Substitutions in a minibinder against a calcineurin-like phosphoesterase

The target was a calcineurin-like phosphoesterase domain-containing protein from Bacteroidota.

Target sequence: MIAGKTKFLCLNTNALESDYSNPVPDFSFIEQERQKDITRFEQTVVVMHARPTSDQFNNNVASVFQYSIKQFPNLLYCTNGHDHIYQKEDIFKDGIIYYGTPNIGKRQFLIFTITKDHYTHELVSY

Starting minibinder sequence: MKKLLDKLEPINDGKNEAYKHKLGDNEYLLIVIDKDGDAAIARVKPDGDDVTITIFDVDIDDIDEVEKLFKVIDKLN

A model of the two together, with the target as the first chain:
């Protein structure tokens, strides 16, 4: 999905959903998305389920996943659900931060404000 | 859940179970959901080239609470 000049790459990363016909992460899908609409966005955000290092992420391919998403134009940050808590971690020590989204049951949400080559975030409690 | 998903536009042709919905002028809902109903839901509001995203994690069985949450978010703006 493209909004403004930003592509939101939405990925199923829950390895429990993987099978022979539907690999997770689907690297074929990631490569297809990398080739689409290349003139319509200038920067990338990844939205996923389980993040690398999670017990439901296929950690045997974590470095391949990192490499694959970094091939997108100007990857700003990643965000993930699934763990139900706020997290902020530069998992691979490469400057790409993974933001865990809190669960609605904790009465919290994240706001990201994205501009050219820049973003800010805020954890809101209500 | 299926009733809500029937109203949404699939993004990935059934892969990665991602959906979008136009909420109004220049405002979109983005849903990324797994087969167990664990969802990341984002309200996406572009402003020219810029974007504001409000995102949270929810079980799809609690999707009715999402409408209440958007009313709270609108009051905070």
């Amino acid at each position: 999905m493209i909004a403004g000049k930003t592509k939101f790459l939405c990925l199923n990363t829950n390895a429990l959903e993987s099978d022979y016909s539907n690999p997770v992460p689907d690297f074929s899908f990631i490569e297809q998305e990398r080739q689409k609409d290349i003139t319509r966005f200038e920067q990338t955000v990844v939205v996923m389920h389980a993040r690398p290092t999670s017990d439901q992420f296929n950690n045997n391919v974590a470095s391949v996943f990192q490499y694959s998403i970094k091939q997108f134009p100007n990857l700003l940050y990643c965000t993930n659900g699934h763990d139900h808590i706020y997290q902020k971690e530069d998992i691979f020590k490469d400057g790409i931060i993974y933001y865990g989204t809190p669960n609605i049951g904790k009465r919290q949400f994240l706001i990201f404000t994205i501009t050219k080559d820049h973003y800010t975030h805020e954890l809101v409690s209500y | 859940m299926k009733k809500l998903l029937d109203k949404l536009e699939p993004i990935n042709d059934g892969k990665n179970e991602a959906y979008k919905h136009k909420l109004g002028d220049n405002e979109y809902l983005l849903i990324v959901i797994d087969k167990d109903g664990d969802a990341a839901i984002a309200r996406v509001k572009p402003d020219g080239d810029d974007v504001t995203i409000t995102i949270f994690d929810v079980d799809i069985d609690d999707i009715d609470e999402v409408e209440k949450l958007f009313k709270v978010i609108d009051k905070l703006n």

All structures and outcomes here were computed, so each verdict reflects a predicted score and not a measured affinity.

Candidate 1 introduced Pro46Ser and Asp57Phe into the binder and scored level with the starting design, which remained the running best. In binder strand 4, Asp57 had hydrogen-bonded to target His84 and the backbone of target His82. Phenylalanine gave up those bonds but added packing against target Asn80 and Thr101, which may have compensated. Loop residue 46 lost its contact with target Ala3.

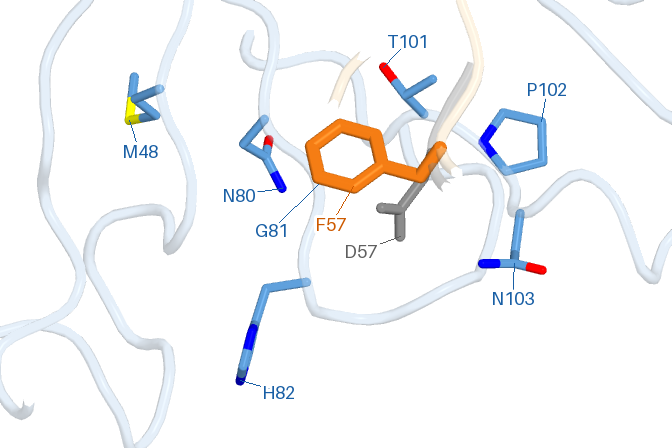
Asp57Phe is shown with the old side chain in gray, the new one in orange, and target residues including Asn80, Gly81 and Thr101 in blue. Only one of the repeated predictions is pictured each time, with dashes for its possible hydrogen bonds; the description keeps to bonds found in a majority of the models.

Candidate 2, Lys20Met with Ile53Val, left the score essentially unchanged. Either residue at binder position 20 only grazed target Met1. The shorter valine in strand 4 lost target Ile114 but kept its packing against target Phe8 and its backbone pairing with target Phe112.

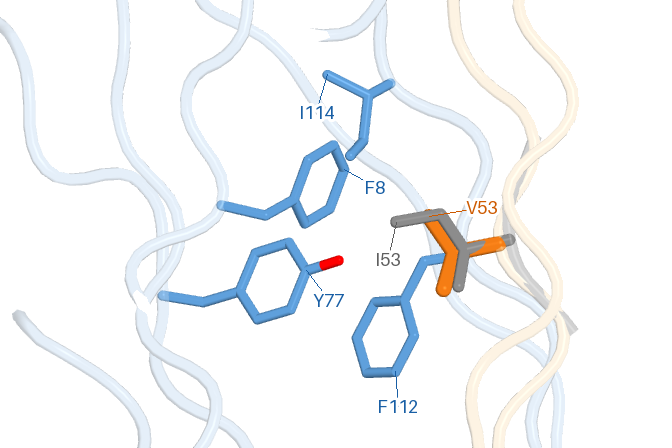
Ile53Val is shown with target Phe8, Tyr77, Phe112 and Ile114.

Candidate 3 combined Lys15Gln and Val51Ala and was predicted to bind better. Loop residue 15 exchanged a salt bridge with target Asp26 for hydrogen bonds to target Asn12 and the backbone of target Pro23. Nearby, binder Ile11 gained packing against target Cys10 and Phe29. Alanine in strand 4 preserved valine's contacts with target Ala3, Phe8 and Ile114. The loop may have settled more favorably, although neither substitution was tested alone. Both were carried forward.

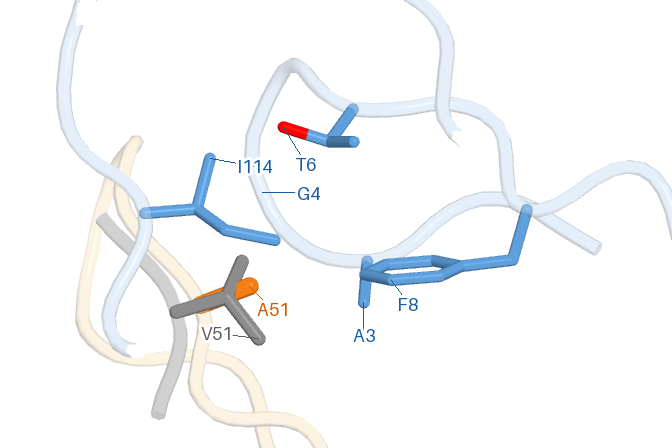
Val51Ala is shown with target Ala3, Phe8 and Ile114.

Candidate 4 carried Gln15Lys and Glu65Leu and tied with the running best. The restored lysine lost glutamine's hydrogen bonds without recovering the salt bridge, while Leu65 in binder helix 2 gained a nonpolar contact with target Ile104. These effects may have been small or may have offset each other.

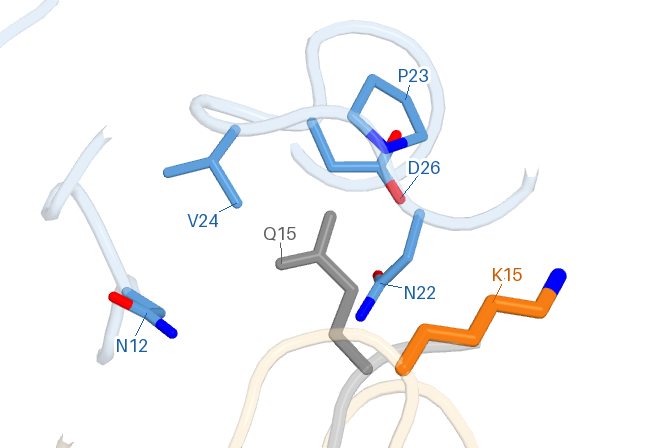
Gln15Lys is shown with target Asn12, Asn22, Pro23 and Asp26.

Candidate 5, with Gly14Leu, Asp38Gln and Ala39Leu, was inferior by the score. Binder Leu14 reached target Cys10, but binder Ile11 lost target Cys10 and Phe29, suggesting that the added bulk disturbed the loop. In strand 3, residue 38 traded its contacts with target His49 for a hydrogen bond to target His82, and binder Leu39 found no lasting partner.

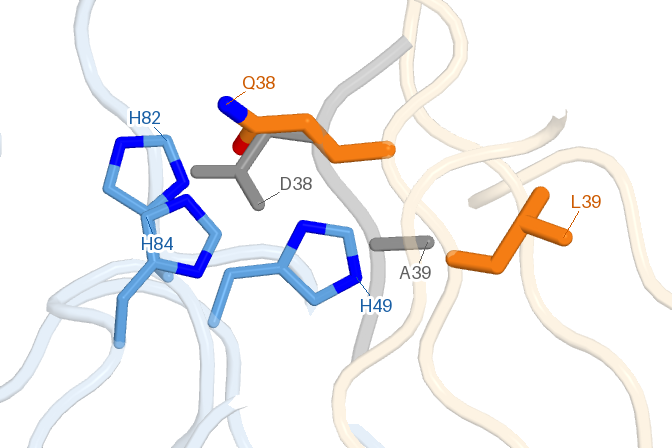
Asp38Gln and Ala39Leu are shown with target His49, His82 and His84.

Candidate 6 paired Asp38His with Val58Asp and was predicted to bind about as well as the running best. Binder residue 38 again lost target His49, so that loss alone probably did not explain the preceding result. Aspartate in strand 4 still lay against target Ile104, as valine had.

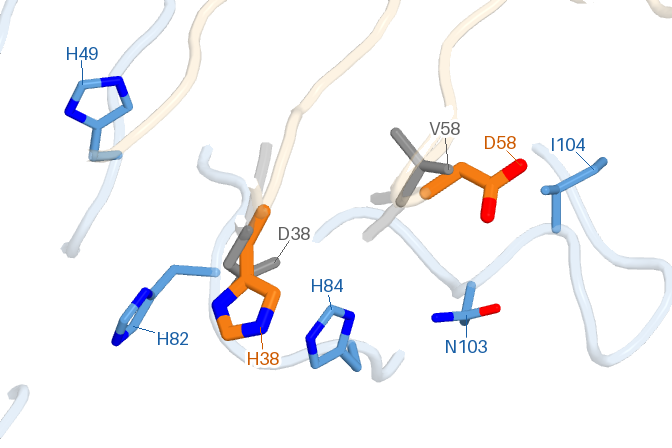
Asp38His and Val58Asp are shown with target His49, His82, His84 and Ile104.

Candidate 7 introduced Ala40Leu and Asp57Glu and was superior by the score. In strand 3, alanine had touched target His49, whereas leucine extended to target Asn80, Gly81 and Thr101. Glutamate kept the hydrogen bonds to target His84 and the backbone of target His82, and added bonds to the backbones of target His84 and Pro102. Fuller packing and a longer reach for the carboxylate plausibly helped, though their shares were not separated. Both substitutions entered the running best.

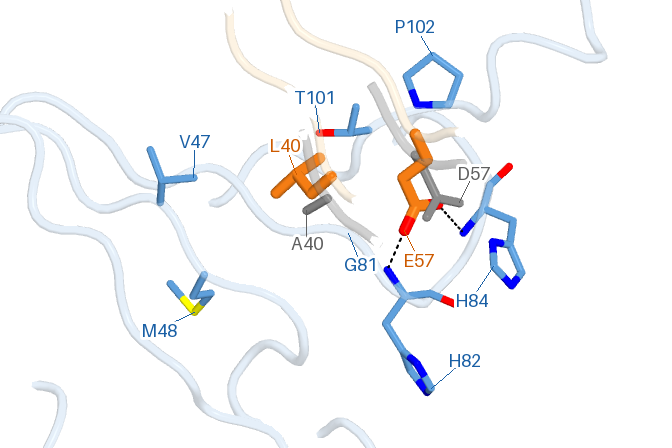
Asp57Glu and Ala40Leu are shown with target Gly81, His82, His84 and Thr101.

Candidate 8, Ile53Val with Thr54Val, made no appreciable difference to the score. Binder Val53 lost side-chain contact with target Phe112 and Ile114 but retained target Phe8 and the backbone pairing. At position 54, valine rested against target Phe109 like the similarly shaped threonine, suggesting that the hydroxyl was dispensable.

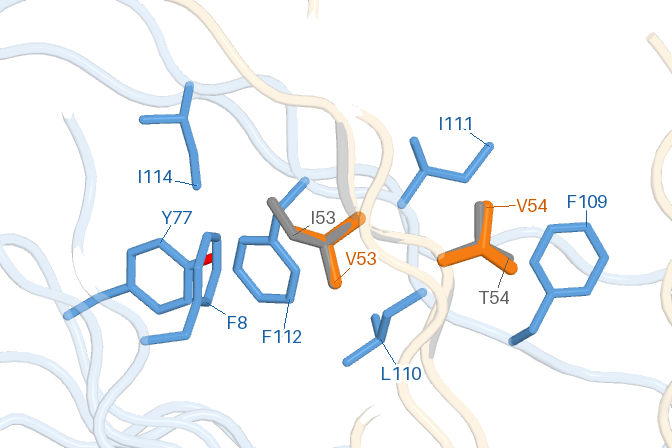
Ile53Val and Thr54Val are shown with target Phe8, Phe109, Phe112 and Ile114.

Candidate 9 combined Glu17Thr with Ile53Val and scored on a par with the running best. Threonine removed a negative charge from a binder loop close to the target's own Glu17, but formed no stable contact. Binder Val53 behaved as before, so relieving this possible repulsion appeared to matter little.

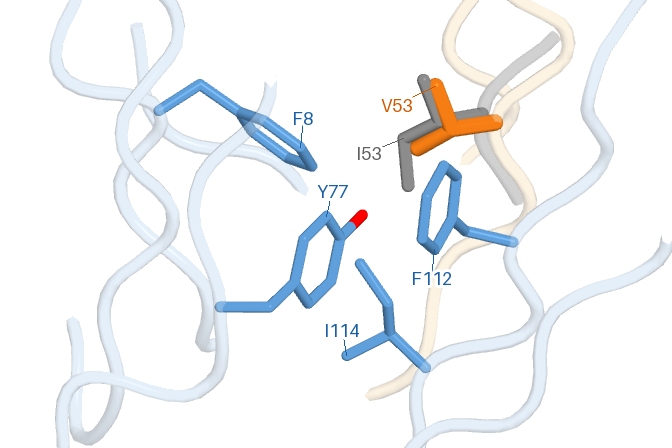
Ile53Val is shown beside target Phe8, Tyr77, Phe112 and Ile114.

Candidate 10 carried Gln15His and Val44Trp, and predicted binding stayed about the same. Binder residue 15 moved from target Asn22 to target Asp26 and Phe29. Tryptophan in strand 3 kept target Phe8, exchanged target Met1 for Ala3 and Gly4, and hydrogen-bonded to target Thr6. Losses elsewhere, including binder Val32 against target His49, may have balanced these gains.

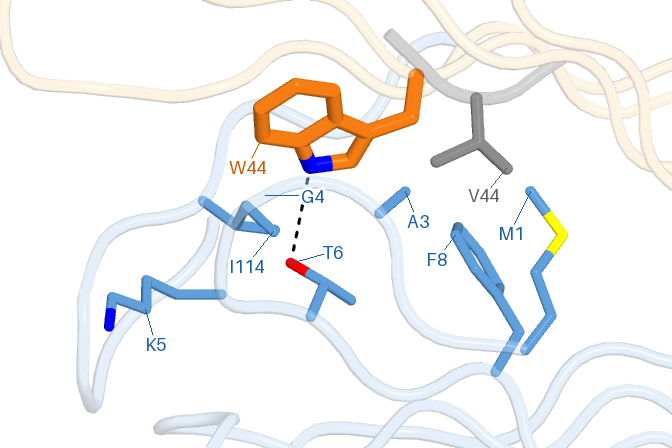
Val44Trp is shown with target Met1, Ala3, Gly4, Thr6 and Phe8.

Candidate 11, Gln15Leu with Ile53Leu, matched the running best. Binder Leu15 lay against target Asn22 as glutamine had. Binder Leu53 kept target Phe8 and Phe112 but lost Ile114, again suggesting some tolerance for different aliphatic shapes there.

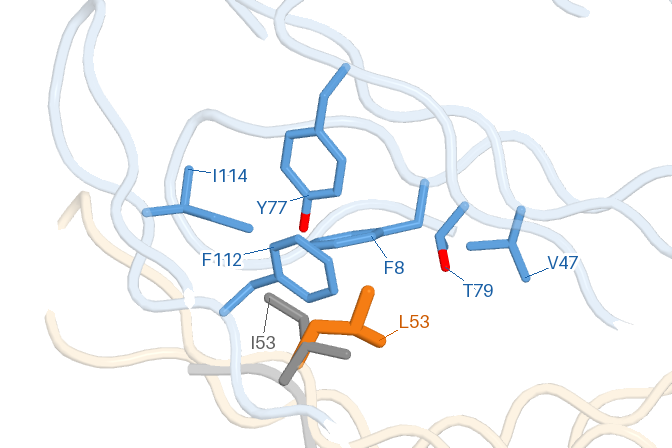
Ile53Leu is shown with target Phe8, Phe112 and Ile114.

Candidate 12 introduced Gln15Arg and Phe56Tyr and was predicted to bind worse. Arginine only skimmed target Asn12 and Asn22, while tyrosine in strand 4 retained phenylalanine's packing against target Ile104 and Phe109. A hydroxyl may have suited that nonpolar patch poorly, but the contacts gave no clear explanation.

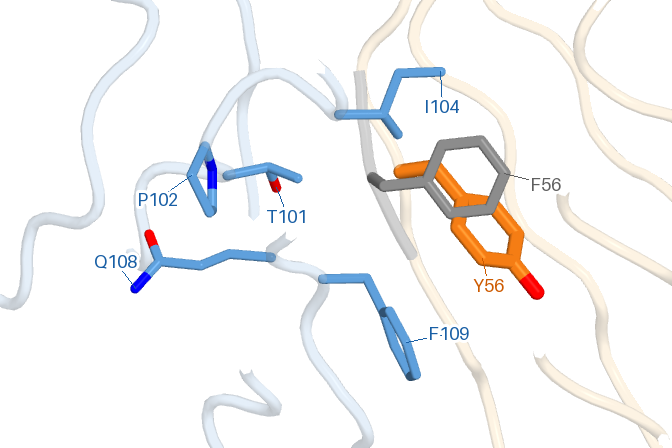
Phe56Tyr is shown with target Pro102, Ile104 and Phe109.

Candidate 13 paired Gln15Ser with Phe56Met and was inferior by the score. Serine kept target Asn22 and bonded through its backbone to target Asn12. Methionine still met target Ile104 and Phe109, but binder Leu76 lost target Phe109 and Tyr126. A flexible chain may have supported this hydrophobic cluster less well than a phenyl ring, although serine could also have contributed.

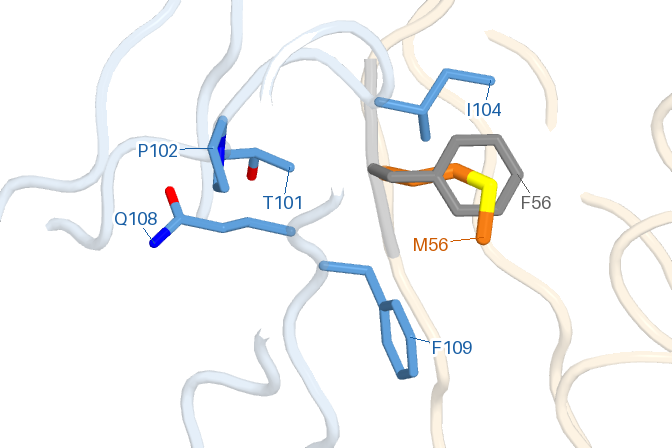
Phe56Met is shown with target Pro102, Ile104 and Phe109.

Candidate 14, with Ile53Ala, Phe56Tyr and Ile73Leu, was predicted to bind worse than the running best. Alanine lost packing against target Phe112 and Ile114, tyrosine lost target Ile104, and leucine in helix 2 kept target Phe109. Valine at binder position 53 had shed the same contacts without penalty, which pointed toward tyrosine or alanine's still smaller size. Every candidate that replaced binder Phe56 had fared worse, though always alongside other substitutions.

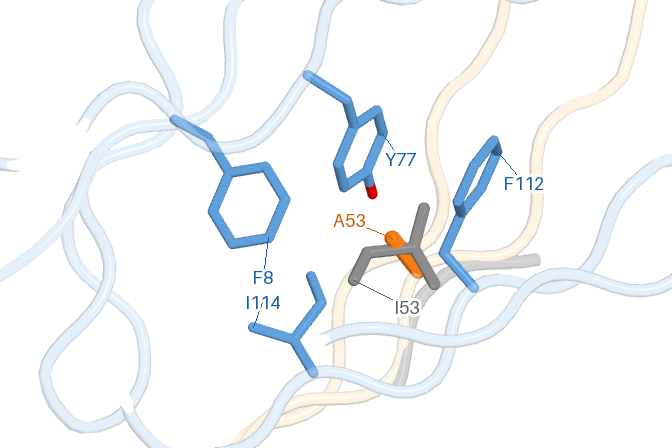
Ile53Ala is shown with target Phe8, Tyr77, Phe112 and Ile114.

Candidate 15 combined Val32Ser, Ala51Phe and Glu57Asp and was far inferior by the score. Aspartate lost the hydrogen bonds to target His82 and His84. It had made such bonds in earlier designs, so the shorter chain may have been unable to reach with binder Leu40 present. Serine in strand 2 replaced packing against target His49 with a hydrogen bond, and phenylalanine added bulk against target Ala3 and Gly4. The large drop could not be assigned to any one substitution.

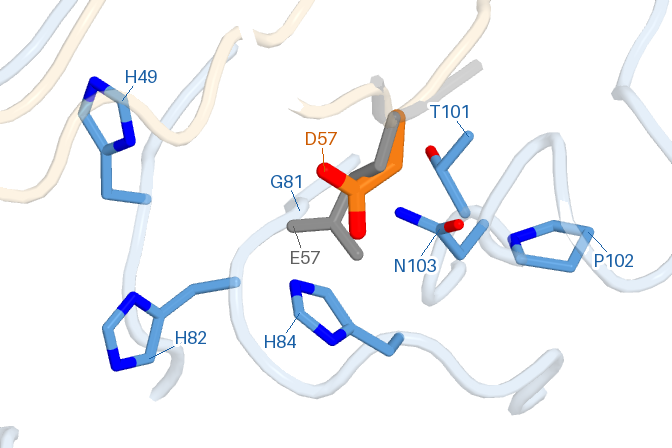
Glu57Asp is shown with target Gly81, His82, His84, Thr101 and Asn103.

Candidate 16, Gln15Asn with Leu30Phe, was predicted to bind worse. Asparagine kept target Asn22 and added a hydrogen bond to target Asp26. In strand 2, phenylalanine kept target Cys10 and gained Val47, but lost target Met1 and Phe8. Since binder position 15 had tolerated several residues, a poorly fitting ring at position 30 seemed the likelier cause.

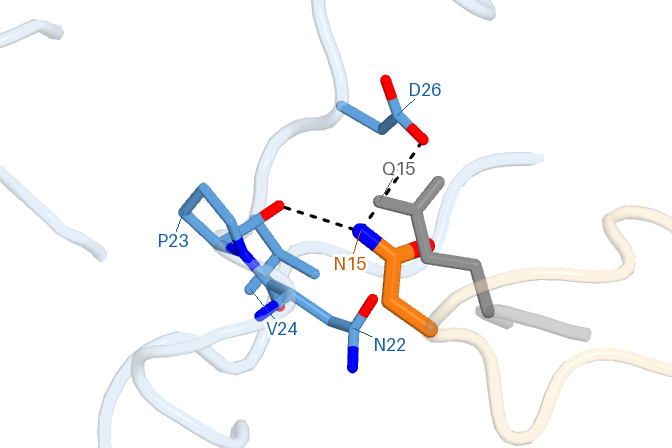
Gln15Asn is shown with target Asn22, Pro23, Val24 and Asp26.

Candidate 17 carried Asp36Leu, Asp50Gln and Ile55Lys and was superior by the score. Lysine in strand 4 preserved isoleucine's packing against target Thr79, Leu110 and Phe112 and added hydrogen bonds to target Thr79 and Thr101. Its hydrocarbon stem and amino tip plausibly suited a nonpolar site bordered by hydroxyls. Loop residue 36 lost a hydrogen bond to target Gln56 but also shed a negative charge near target Glu17, while binder residue 50 stayed against target Thr115. The three substitutions were kept, with their individual effects unresolved.

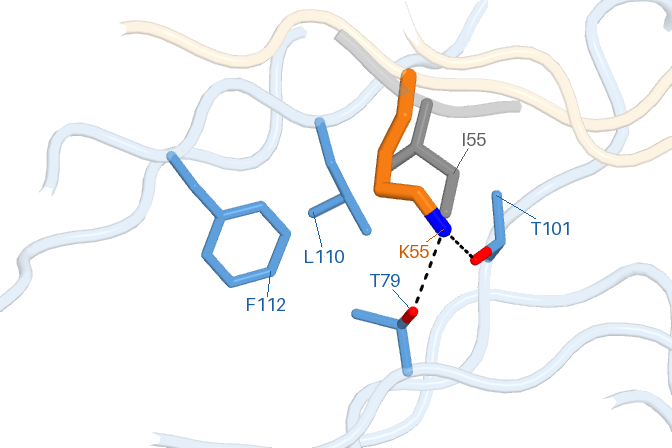
Ile55Lys is shown with target Thr79, Thr101, Leu110 and Phe112.

Candidate 17 was the best design overall and was predicted, with a confidently modelled interface, to bind far better than the start. It contained Lys15Gln, Asp36Leu, Ala40Leu, Asp50Gln, Val51Ala, Ile55Lys and Asp57Glu.

Final sequence: MKKLLDKLEPINDGQNEAYKHKLGDNEYLLIVIDKLGDALIARVKPDGDQATITKFEVDIDDIDEVEKLFKVIDKLN

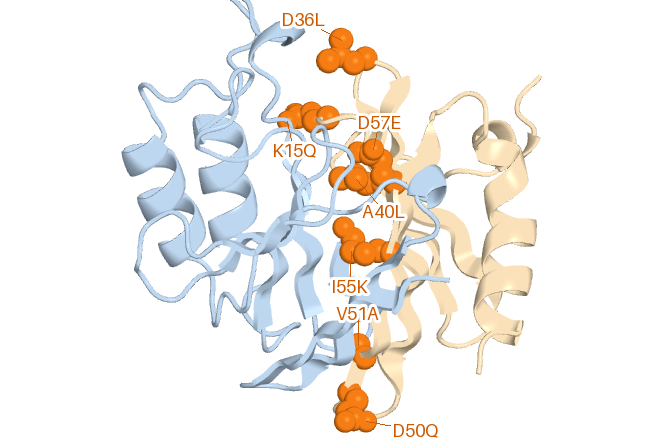
The final complex is shown with the target in pale blue, the binder in pale orange, and side chains that differ from the start as orange spheres.

Overall, the predictions favored a binder whose strand 4 paired through the backbone at positions 51, 53, 55 and 57 with target Ile114, Phe112, Leu110, Ile104 and Pro102. Along that strand, the preferred design had a small residue at 51, a medium aliphatic residue at 53 against target Phe8, lysine at 55 reaching target Thr79 and Thr101, and phenylalanine at 56 against target Ile104 and Phe109. Glutamate at 57, bonded to target His82 and His84, was favored together with leucine at 40. Binder Leu30 and Val32 supplied further packing around target Phe8, Cys10 and His49, while loop position 15 accepted varied side chains.

The predictions disfavored candidates that replaced binder Phe56, put phenylalanine at 30, added bulk at 14, 38 and 39 together, or combined a shorter acid at 57 with serine at 32 and phenylalanine at 51. Because substitutions always came in groups, each single-position preference remained an inference.